Designing a minibinder for an archaeal M23 family metallopeptidase

The target is an M23 family metallopeptidase from Archaea: MLRIAHASNVEIFARDDSFITFMNSPFLSHRELKAVDIFPSSRNFEEMYSPVSGKIVYHRIHRMRKNDLEEHVTVVDCGGAFVKMLHIKPYLEEGEHVDAGETLGILYRSPYFRPWSDPHIHLEVRKKNDYLRARGGIVLEIDECEPSGRFIPLDEYVERGTYLLRRIEPIRCGKFYGAGDRGIIDGGYPHYGYGLLLGTEEPILMGERIGELVGDRIVKFRNNDIYLKGRRMRGMGLSIYLSRDAYIKYIYP

The starting minibinder is: GKEEFKEKLDFFFRDYLDKEDFKKLVKIYDDLKDGNINADEVFEQIEEIVGNEDVADFILFLMKRYM

In silico complex, binder last:
């Protein structure tokens, strides 16, 4: 288990074979660097471990539309700060304790957006009096790192219906692996508007500057078309994750 | 522009929005573009249609981005 982020007294952990994103999401909490999505592995998206330790103090099914779309909301008390979890049906009940790395439950796809992402757990760190709100939350702290190695996009592609996977050799930044010419870029470019930079202030991807720094390690993406095999593709986007088993998803319009 | 907004709204939400909700959201986009309502009013109107603050916030983000 690697500590991937922390906030207040909460430490968030992931396994080495998990992949992660802080900003590859439409949610406001992600755009404000207040949330992280964790995928249990590159090949199995059914069961999820707990990224945190604490006591379950809330679990309810929220119906967010008249069409009976359901979201399980789970909150863990981590000793003065609270972690809100989405997209998981927990095996545990209110009052029960979970340790980081223990099996937590079954993942399901978010019911609100067209997902081209795989099932994952969504986490936010909250204060006691606002842990059920969509707005608010605590900015996640991510350790600084120095880039090493080199990002190399490969000519190896796999079709997945609504997206195309491109294999890469990842650049490393501390405990993180990902895509980017000068450091790691994390996000949905350009479709989600904002991304995270690790180990660099230069948002360069495959020879192109893709945005401008607008906060501490936050890039605002330019609304550019994507190049695929040397051709500019209208409406296509890139989903970029933090992962050892590294690829870039090319998202069709 | 308006056509880009409509494309993105459909792309992200075709499984979530019915035709009537889509039309209402496009009308709200027009009102925002024309200066007939402000961003706070727009958020409240979107949230009333979709019933979720995160969805409403992202739709407002799309409106502003493709204005």
């Amino acid at each position: 288990m690697l500590r991937i982020a922390h906030a207040s007294n909460v430490e968030i952990f992931a396994r080495d074979d998990s992949f992660i994103t802080f900003m590859n999401s439409p949610f406001l909490s992600h755009r404000e660097l207040k949330a992280v999505d964790i995928f249990p592995s590159s090949r199995n998206f059914e069961e999820m471990y707990s990224p945190v330790s604490g006591k379950i103090v809330y679990h309810r099914i929220h119906r967010m539309r008249k069409n009976d779309l359901e979201e399980h909301v789970t909150v863990v008390d981590c000793g003065g700060a609270f972690v809100k979890m989405l997209h998981i049906k927990p095996y545990l009940e209110e009052g029960e304790h979970v340790d980081a790395g223990e099996t937590l439950g079954i993942l399901y796809r978010s019911p609100y957006f067209r997902p081209w992402s795989d099932p994952h757990i969504h986490l936010e760190v909250r204060k006691k009096n606002d842990y059920l709100r969509a707005r608010g939350g605590i900015v996640l702290e991510i350790d600084e790192c120095e880039p090493s190695g080199r990002f190399i996009p490969l000519d190896e592609y796999v079709e997945r219906g609504t997206y195309l996977l491109r294999r890469i050799e990842p650049i490393r930044c501390g405990k993180f692996y990902g895509a980017g010419d000068r450091g790691i870029i994390d996000g949905g470019y350009p479709h989600y508007g904002y991304g995270l930079l690790l180990g660099t202030e230069e948002p360069i991807l495959m020879g192109e500057r893709i945005g401008e720094l607008v906060g501490d390690r936050i890039v605002k993406f330019r609304n550019n078309d994507i190049y695929l095999k040397g051709r500019r593709m209208r409406g296509m986007g890139l989903s970029i994750y933090l992962s050892r088993d590294a690829y870039i998803k090319y998202i069709y319009p | 522009g308006k056509e880009e907004f409509k494309e993105k709204l459909d792309f992200f939400f075709r499984d979530y929005l019915d035709k009537e909700d889509f039309k209402k959201l496009v009308k709200i986009y027009d009102d925002l573009k024309d200066g007939n309502i402000n961003a706070d009013e727009v958020f409240e109107q979107i949230e009333e249609i979709v019933g979720n603050e995160d969805v409403a916030d992202f739709i407002l983000f799309l409106m502003k981005r493709y204005m």

All structures and binding effects here are computed predictions that only experiments could confirm.

What happens when the starting binder, the current lead, takes E7D and F58K? The pair is predicted to be severely damaging, and the mutant cannot be placed reliably on the target. Binder Glu7 originally forms a salt bridge with target Arg234, while Phe58 rests against target Pro26 and Tyr192. Lysine probably suits that nonpolar patch poorly, though either mutation could contribute.

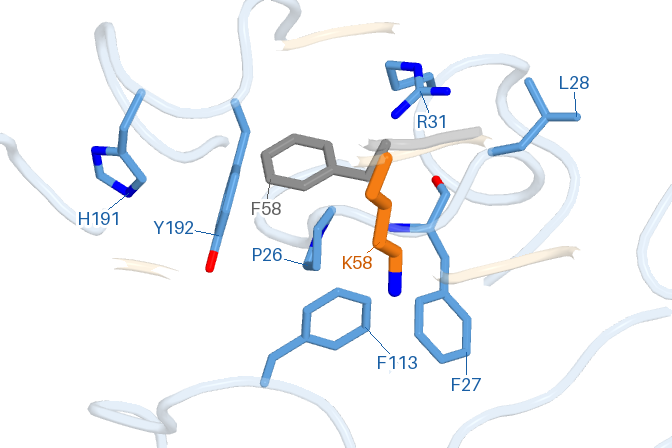
F58K is overlaid on the lead's pose near target Pro26 and Tyr192, with the old side chain gray, the new one orange and target residues blue. The close-ups each come from a single predicted structure, whose polar contacts are dashed; the description keeps to bonds found in a majority of the models.

How do D15K and R65L fare? They are predicted to be damaging. Binder position 15 merely trades a faint contact with target Arg114 for one with Pro115. Binder Arg65, however, hydrogen bonds to the backbone of target Pro190 and lies against Asn223. Leucine has no side-chain donor and keeps neither contact, which may explain the decline.

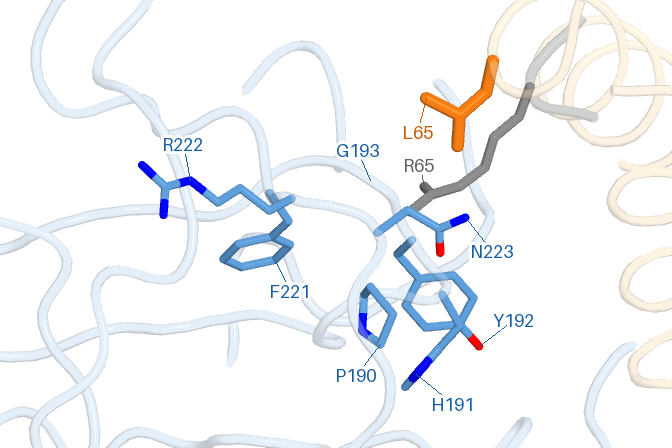
R65L is shown beside target Pro190, His191 and Asn223.

What do D18T and D57S do? They are predicted to be tolerated, with no clear change, so the lead stays. In the binder's fourth helix, Asp57 meets target Leu28 and forms a salt bridge with Arg31. Serine still hydrogen bonds to that arginine, and new backbone hydrogen bonds to target Arg65 and Lys66 may offset the losses. Binder position 18 gives up only a marginal contact.

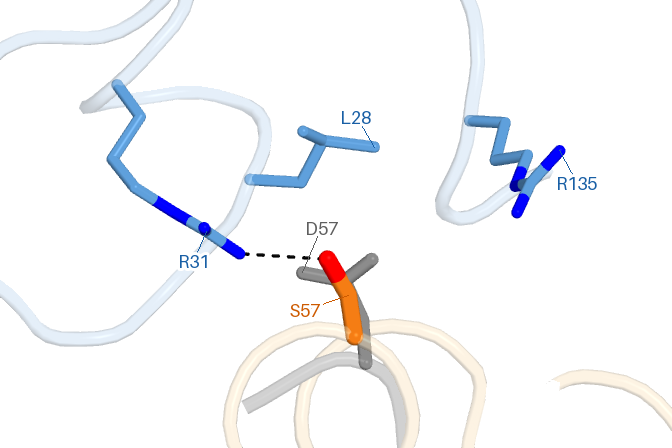
D57S is shown with target Leu28, Arg31 and Arg135.

How does the fourth helix respond to E53R and D57P? The combination is predicted to be highly damaging, leaving no dependable bound arrangement. The original acidic residues contact target Ala134, Leu28 and Arg31. Proline may distort the helix, and added positive charge may be unwelcome near the target's arginines.

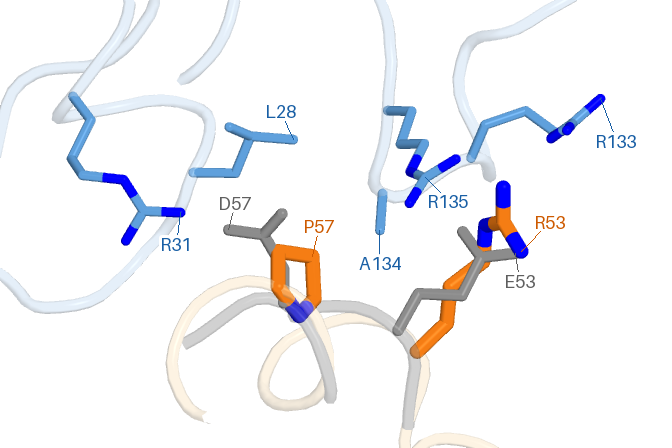
E53R and D57P are overlaid on the lead's pose near target Arg31, Arg133, Ala134 and Arg135.

What does R65V do alone? It is predicted to be damaging. Valine loses the contacts with target Pro190 and Asn223, and binder Phe11 also parts from target Ile251. This single mutation supports the idea that the position benefits from arginine's reach and hydrogen bonding.

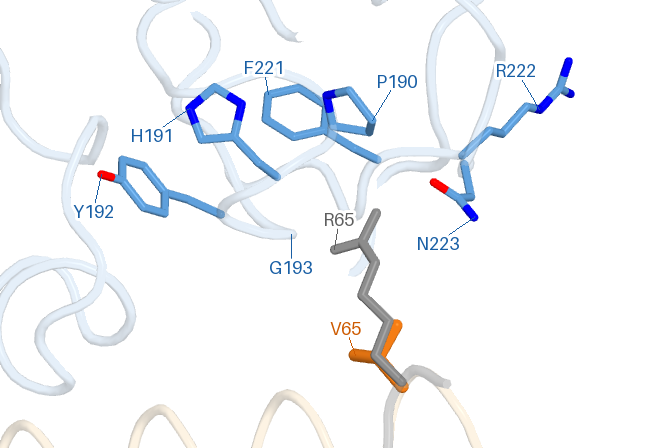
R65V appears beside target Pro190, His191 and Asn223.

What follows from F11Y with V50A? The mutant is predicted to be tolerated but about level with the lead, and is not kept. In the binder's first helix, Tyr11 retains contact with target Trp116 and Pro253 while losing Ile251 and Tyr252, so the retained ring contacts may matter more. Binder Ala50 only grazes target Lys66.

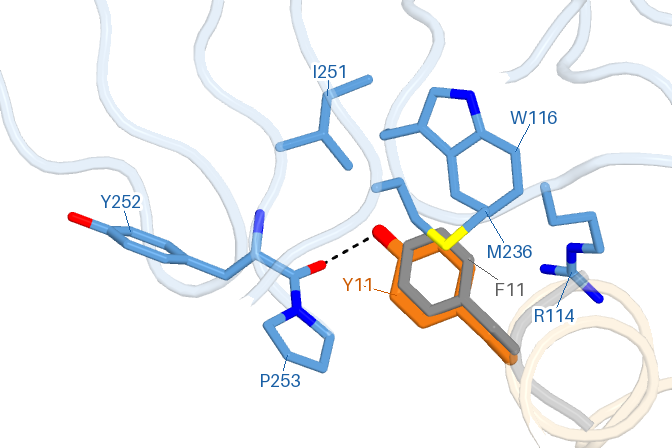
F11Y is shown among target Trp116, Ile251, Tyr252 and Pro253.

How does V55I compare with the current lead? It is predicted to be tolerated, without enough change to replace it. Both branched, nonpolar side chains sit against target Tyr112, which apparently leaves room for the extra carbon. Binder Asn52 gains a hydrogen bond to that tyrosine, with no evident net benefit.

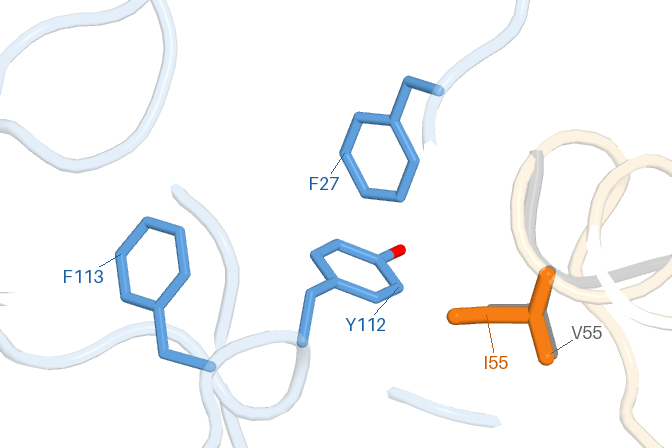
V55I is shown near target Phe27, Tyr112 and Phe113.

What is the effect of F58N? This mutation is predicted to be severely damaging, and no trustworthy complex emerges. Small, polar asparagine probably cannot replace the broad ring that covers target Pro26 and Tyr192. Here the loss traces to binder position 58 alone.

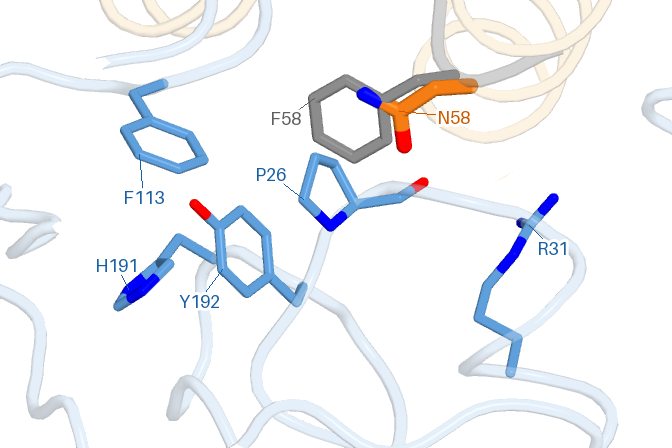
F58N appears with target Pro26, His191 and Tyr192.

What about L17F and E53Q? They are predicted to be tolerated and roughly neutral, so the lead is unchanged. Binder position 17 makes no lasting target contact in either form. Binder Gln53 lies against target Ala134 just as glutamate does, suggesting that this contact needs no charge.

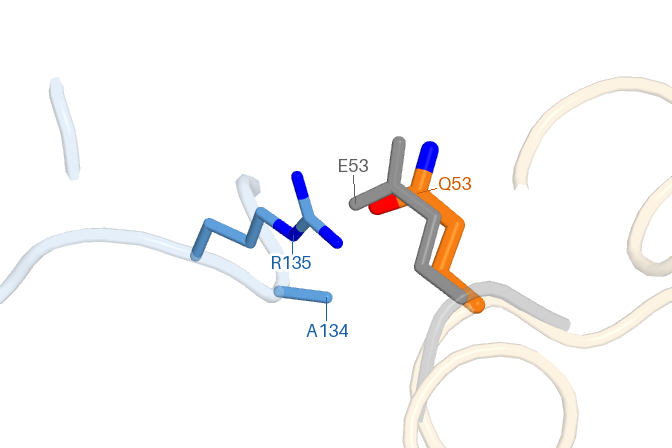
E53Q is shown beside target Ala134 and Arg135.

Where do F43L and D57E take the design? Together they are predicted to be advantageous, and this mutant becomes the current lead. In the binder's third helix, Phe43 leans on target Arg135, which leucine only brushes. Binder Glu57 keeps the contact with target Leu28 but moves its salt bridge from Arg31 to Arg135. The smaller leucine may make room for the longer acid to reach this arginine, although neither mutation is tested alone.

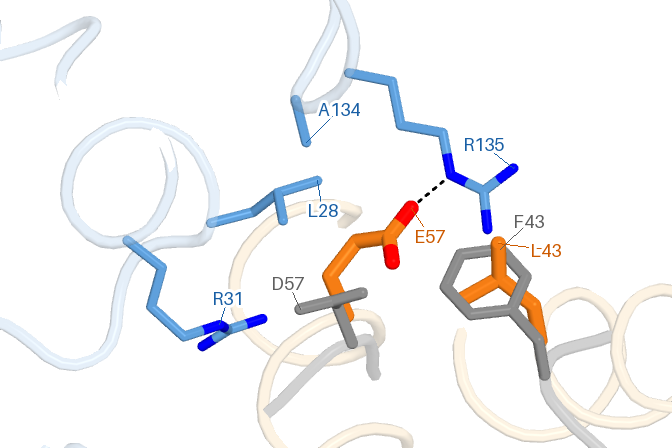
F43L and D57E are shown with target Leu28, Arg31 and Arg135.

What comes of adding D54E and V55I? The pair is predicted to be advantageous, and both carry forward into the new lead. Binder Glu54 keeps its contacts with target Phe27 and Ala134 and also reaches Tyr112, against which binder Ile55 rests. Fuller packing may outweigh the repulsion from nearby target Glu124. Since V55I alone is neutral in the starting design, the gain plausibly depends on D54E or on the combination.

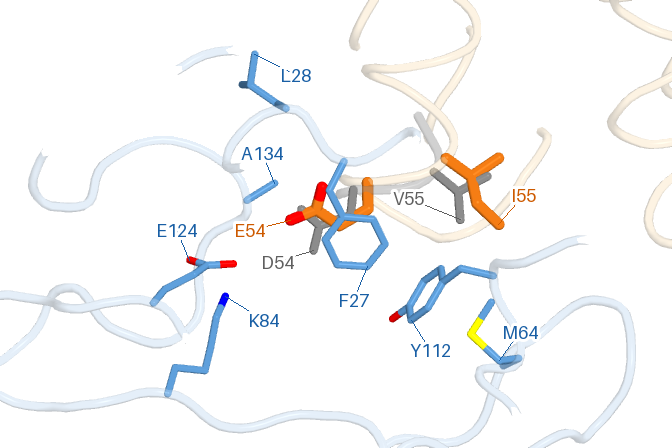
D54E and V55I appear among target Phe27, Tyr112, Glu124 and Ala134.

How do E4Y and F61I perform? They are predicted to be strongly damaging, with no credible binding geometry. Binder Glu4 scarcely reaches target Asn223, whereas Phe61 nestles against target Arg31, Tyr192 and Tyr194. Losing the flat ring seems the likelier cause, since isoleucine offers a very different shape to those side chains.

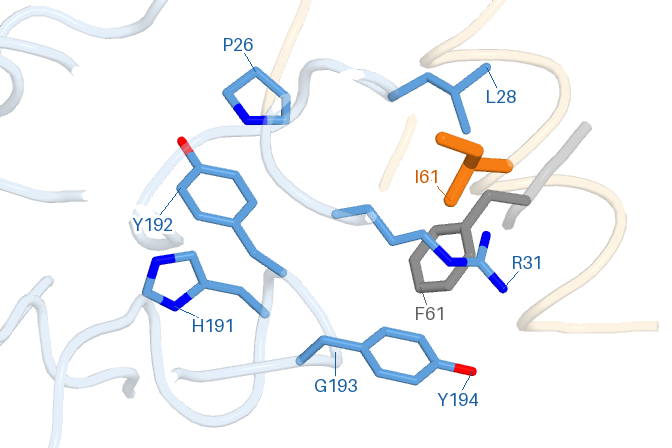
F61I is shown with target Arg31, Tyr192 and Tyr194.

What results from F12H and D15F? This mutant is predicted to be very damaging. Binder Phe12 contacts target Trp116, His191 and Tyr192, and the smaller, more polar histidine loses the tryptophan. Binder Phe15 gains a contact with target Pro115, but others with target Asn67, Arg65 and Arg133 disappear. A weakened aromatic cluster is one plausible explanation.

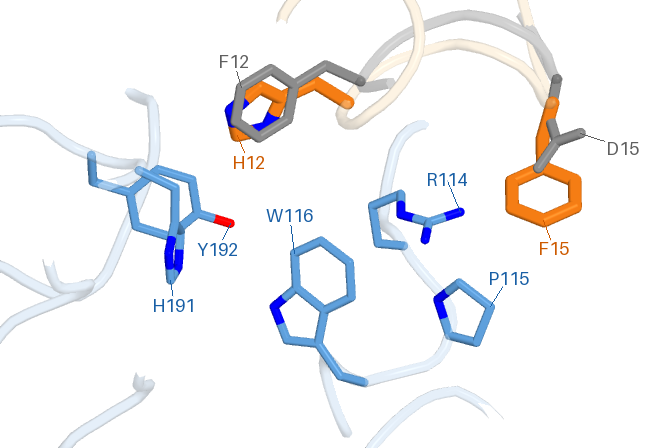
F12H and D15F are shown near target Pro115, Trp116, His191 and Tyr192.

How does the lead respond to K8L with F61L? The pair is predicted to be severely damaging, and the binder's placement becomes uncertain. Binder Lys8 has only glancing contacts with target His191 and Gly235, so suspicion again falls on losing Phe61. Hydrophobicity alone may not satisfy the site formed by target Arg31, Tyr192 and Tyr194.

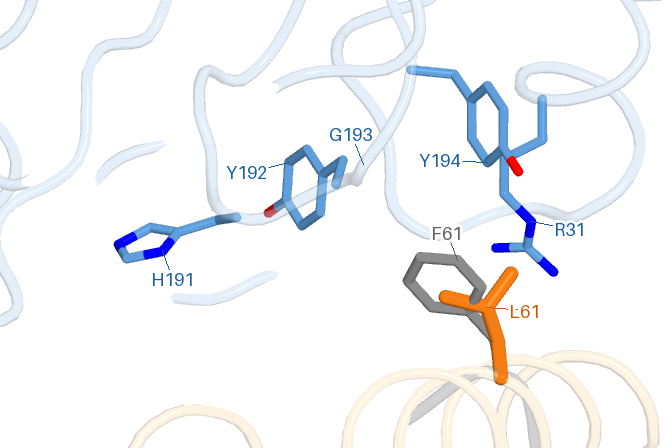
F61L is overlaid on the lead's pose beside target Arg31, Tyr192 and Tyr194.

What do Y16T and R65M bring? They are predicted to be damaging. Tyr16, in a binder loop, spreads across target Met64, Lys66 and Asn67, while threonine offers just a backbone hydrogen bond with Asn67. Binder Arg65 hydrogen bonds to the backbones of target Pro190 and His191, whereas methionine only skims His191 and Gly193. Either loss could matter, and length alone seems not to replace arginine.

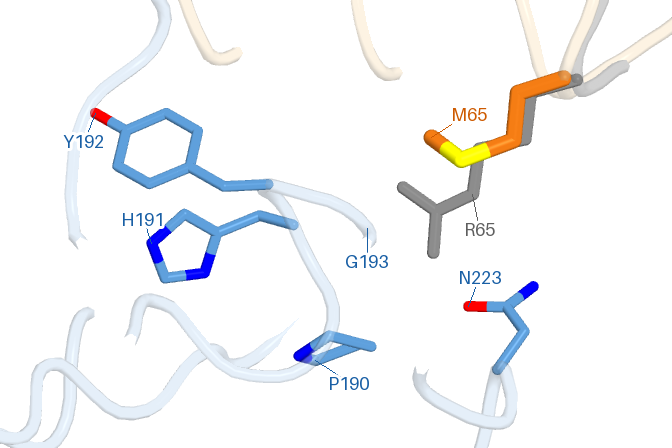
R65M appears beside target Pro190, His191 and Gly193.

What happens with N52I and F61D? The combination is predicted to be highly damaging, yielding no reliable bound structure. Isoleucine lacks the polar group with which binder Asn52 can hydrogen bond to target Tyr112. Aspartate puts a small, charged group in place of the ring facing target Tyr192 and Tyr194. Both changes could be costly.

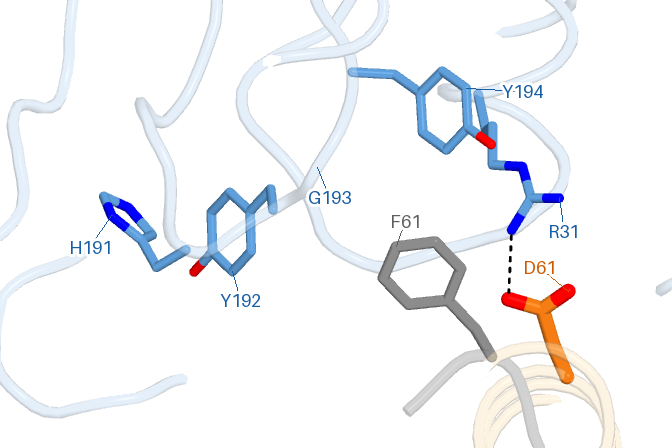
F61D is shown among target Arg31, Tyr192 and Tyr194.

What does N52D do alone? It is predicted to be advantageous and joins the current lead. Asp52, just before the binder's fourth helix, keeps the hydrogen bond and packing with target Tyr112 but leaves Met64. Elsewhere, target Arg114 gains a backbone hydrogen bond with binder Phe12 and is no longer close to the like-charged binder Arg14. Aspartate may accept the tyrosine's hydrogen bond more strongly or steady the start of the helix, though the contacts do not settle this.

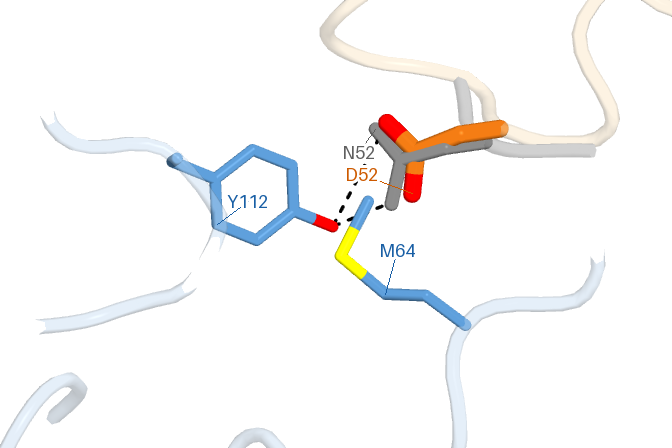
N52D is shown with target Met64 and Tyr112.

The best design overall carries F43L, N52D, D54E, V55I and D57E. It is predicted to be far better than the start, with a confidently modelled interface.

Its sequence is: GKEEFKEKLDFFFRDYLDKEDFKKLVKIYDDLKDGNINADEVLEQIEEIVGDEEIAEFILFLMKRYM

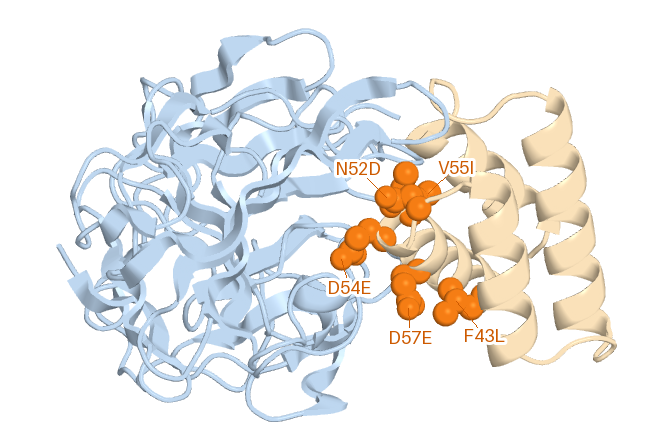
The final complex shows the target in pale blue and the binder in pale orange, with side chains that differ from the start as orange spheres.

What does this target want from a binder? The predictions favor an aromatic core: binder Phe11 and Phe12 against target Trp116 and His191, Phe58 against target Pro26 and Tyr192, and Phe61 against target Arg31, Tyr192 and Tyr194. Position 11 also appears to accept tyrosine. Around this core, they favor binder Tyr16 across target Met64, Lys66 and Asn67, and an arginine at binder position 65 to hydrogen bond with the target backbone at Pro190 and His191.

Near the start of the fourth helix, the predictions favor binder Asp52 and a branched, nonpolar residue at 55 beside target Tyr112, together with Glu54 against target Phe27 and Ala134. Binder Glu57, accompanied by Leu43, pairs with target Arg135. Binder Asp15, Asp21 and Glu53 add modelled salt bridges to target Arg114, Lys66 and Arg133, respectively, though their individual value is untested.

The clearest changes to avoid are a polar residue at binder position 58 and a nonpolar one at 65, each supported by a single mutation. Paired mutations also argue against removing the ring at 61, putting histidine at 12, or placing proline and extra positive charge early in the fourth helix.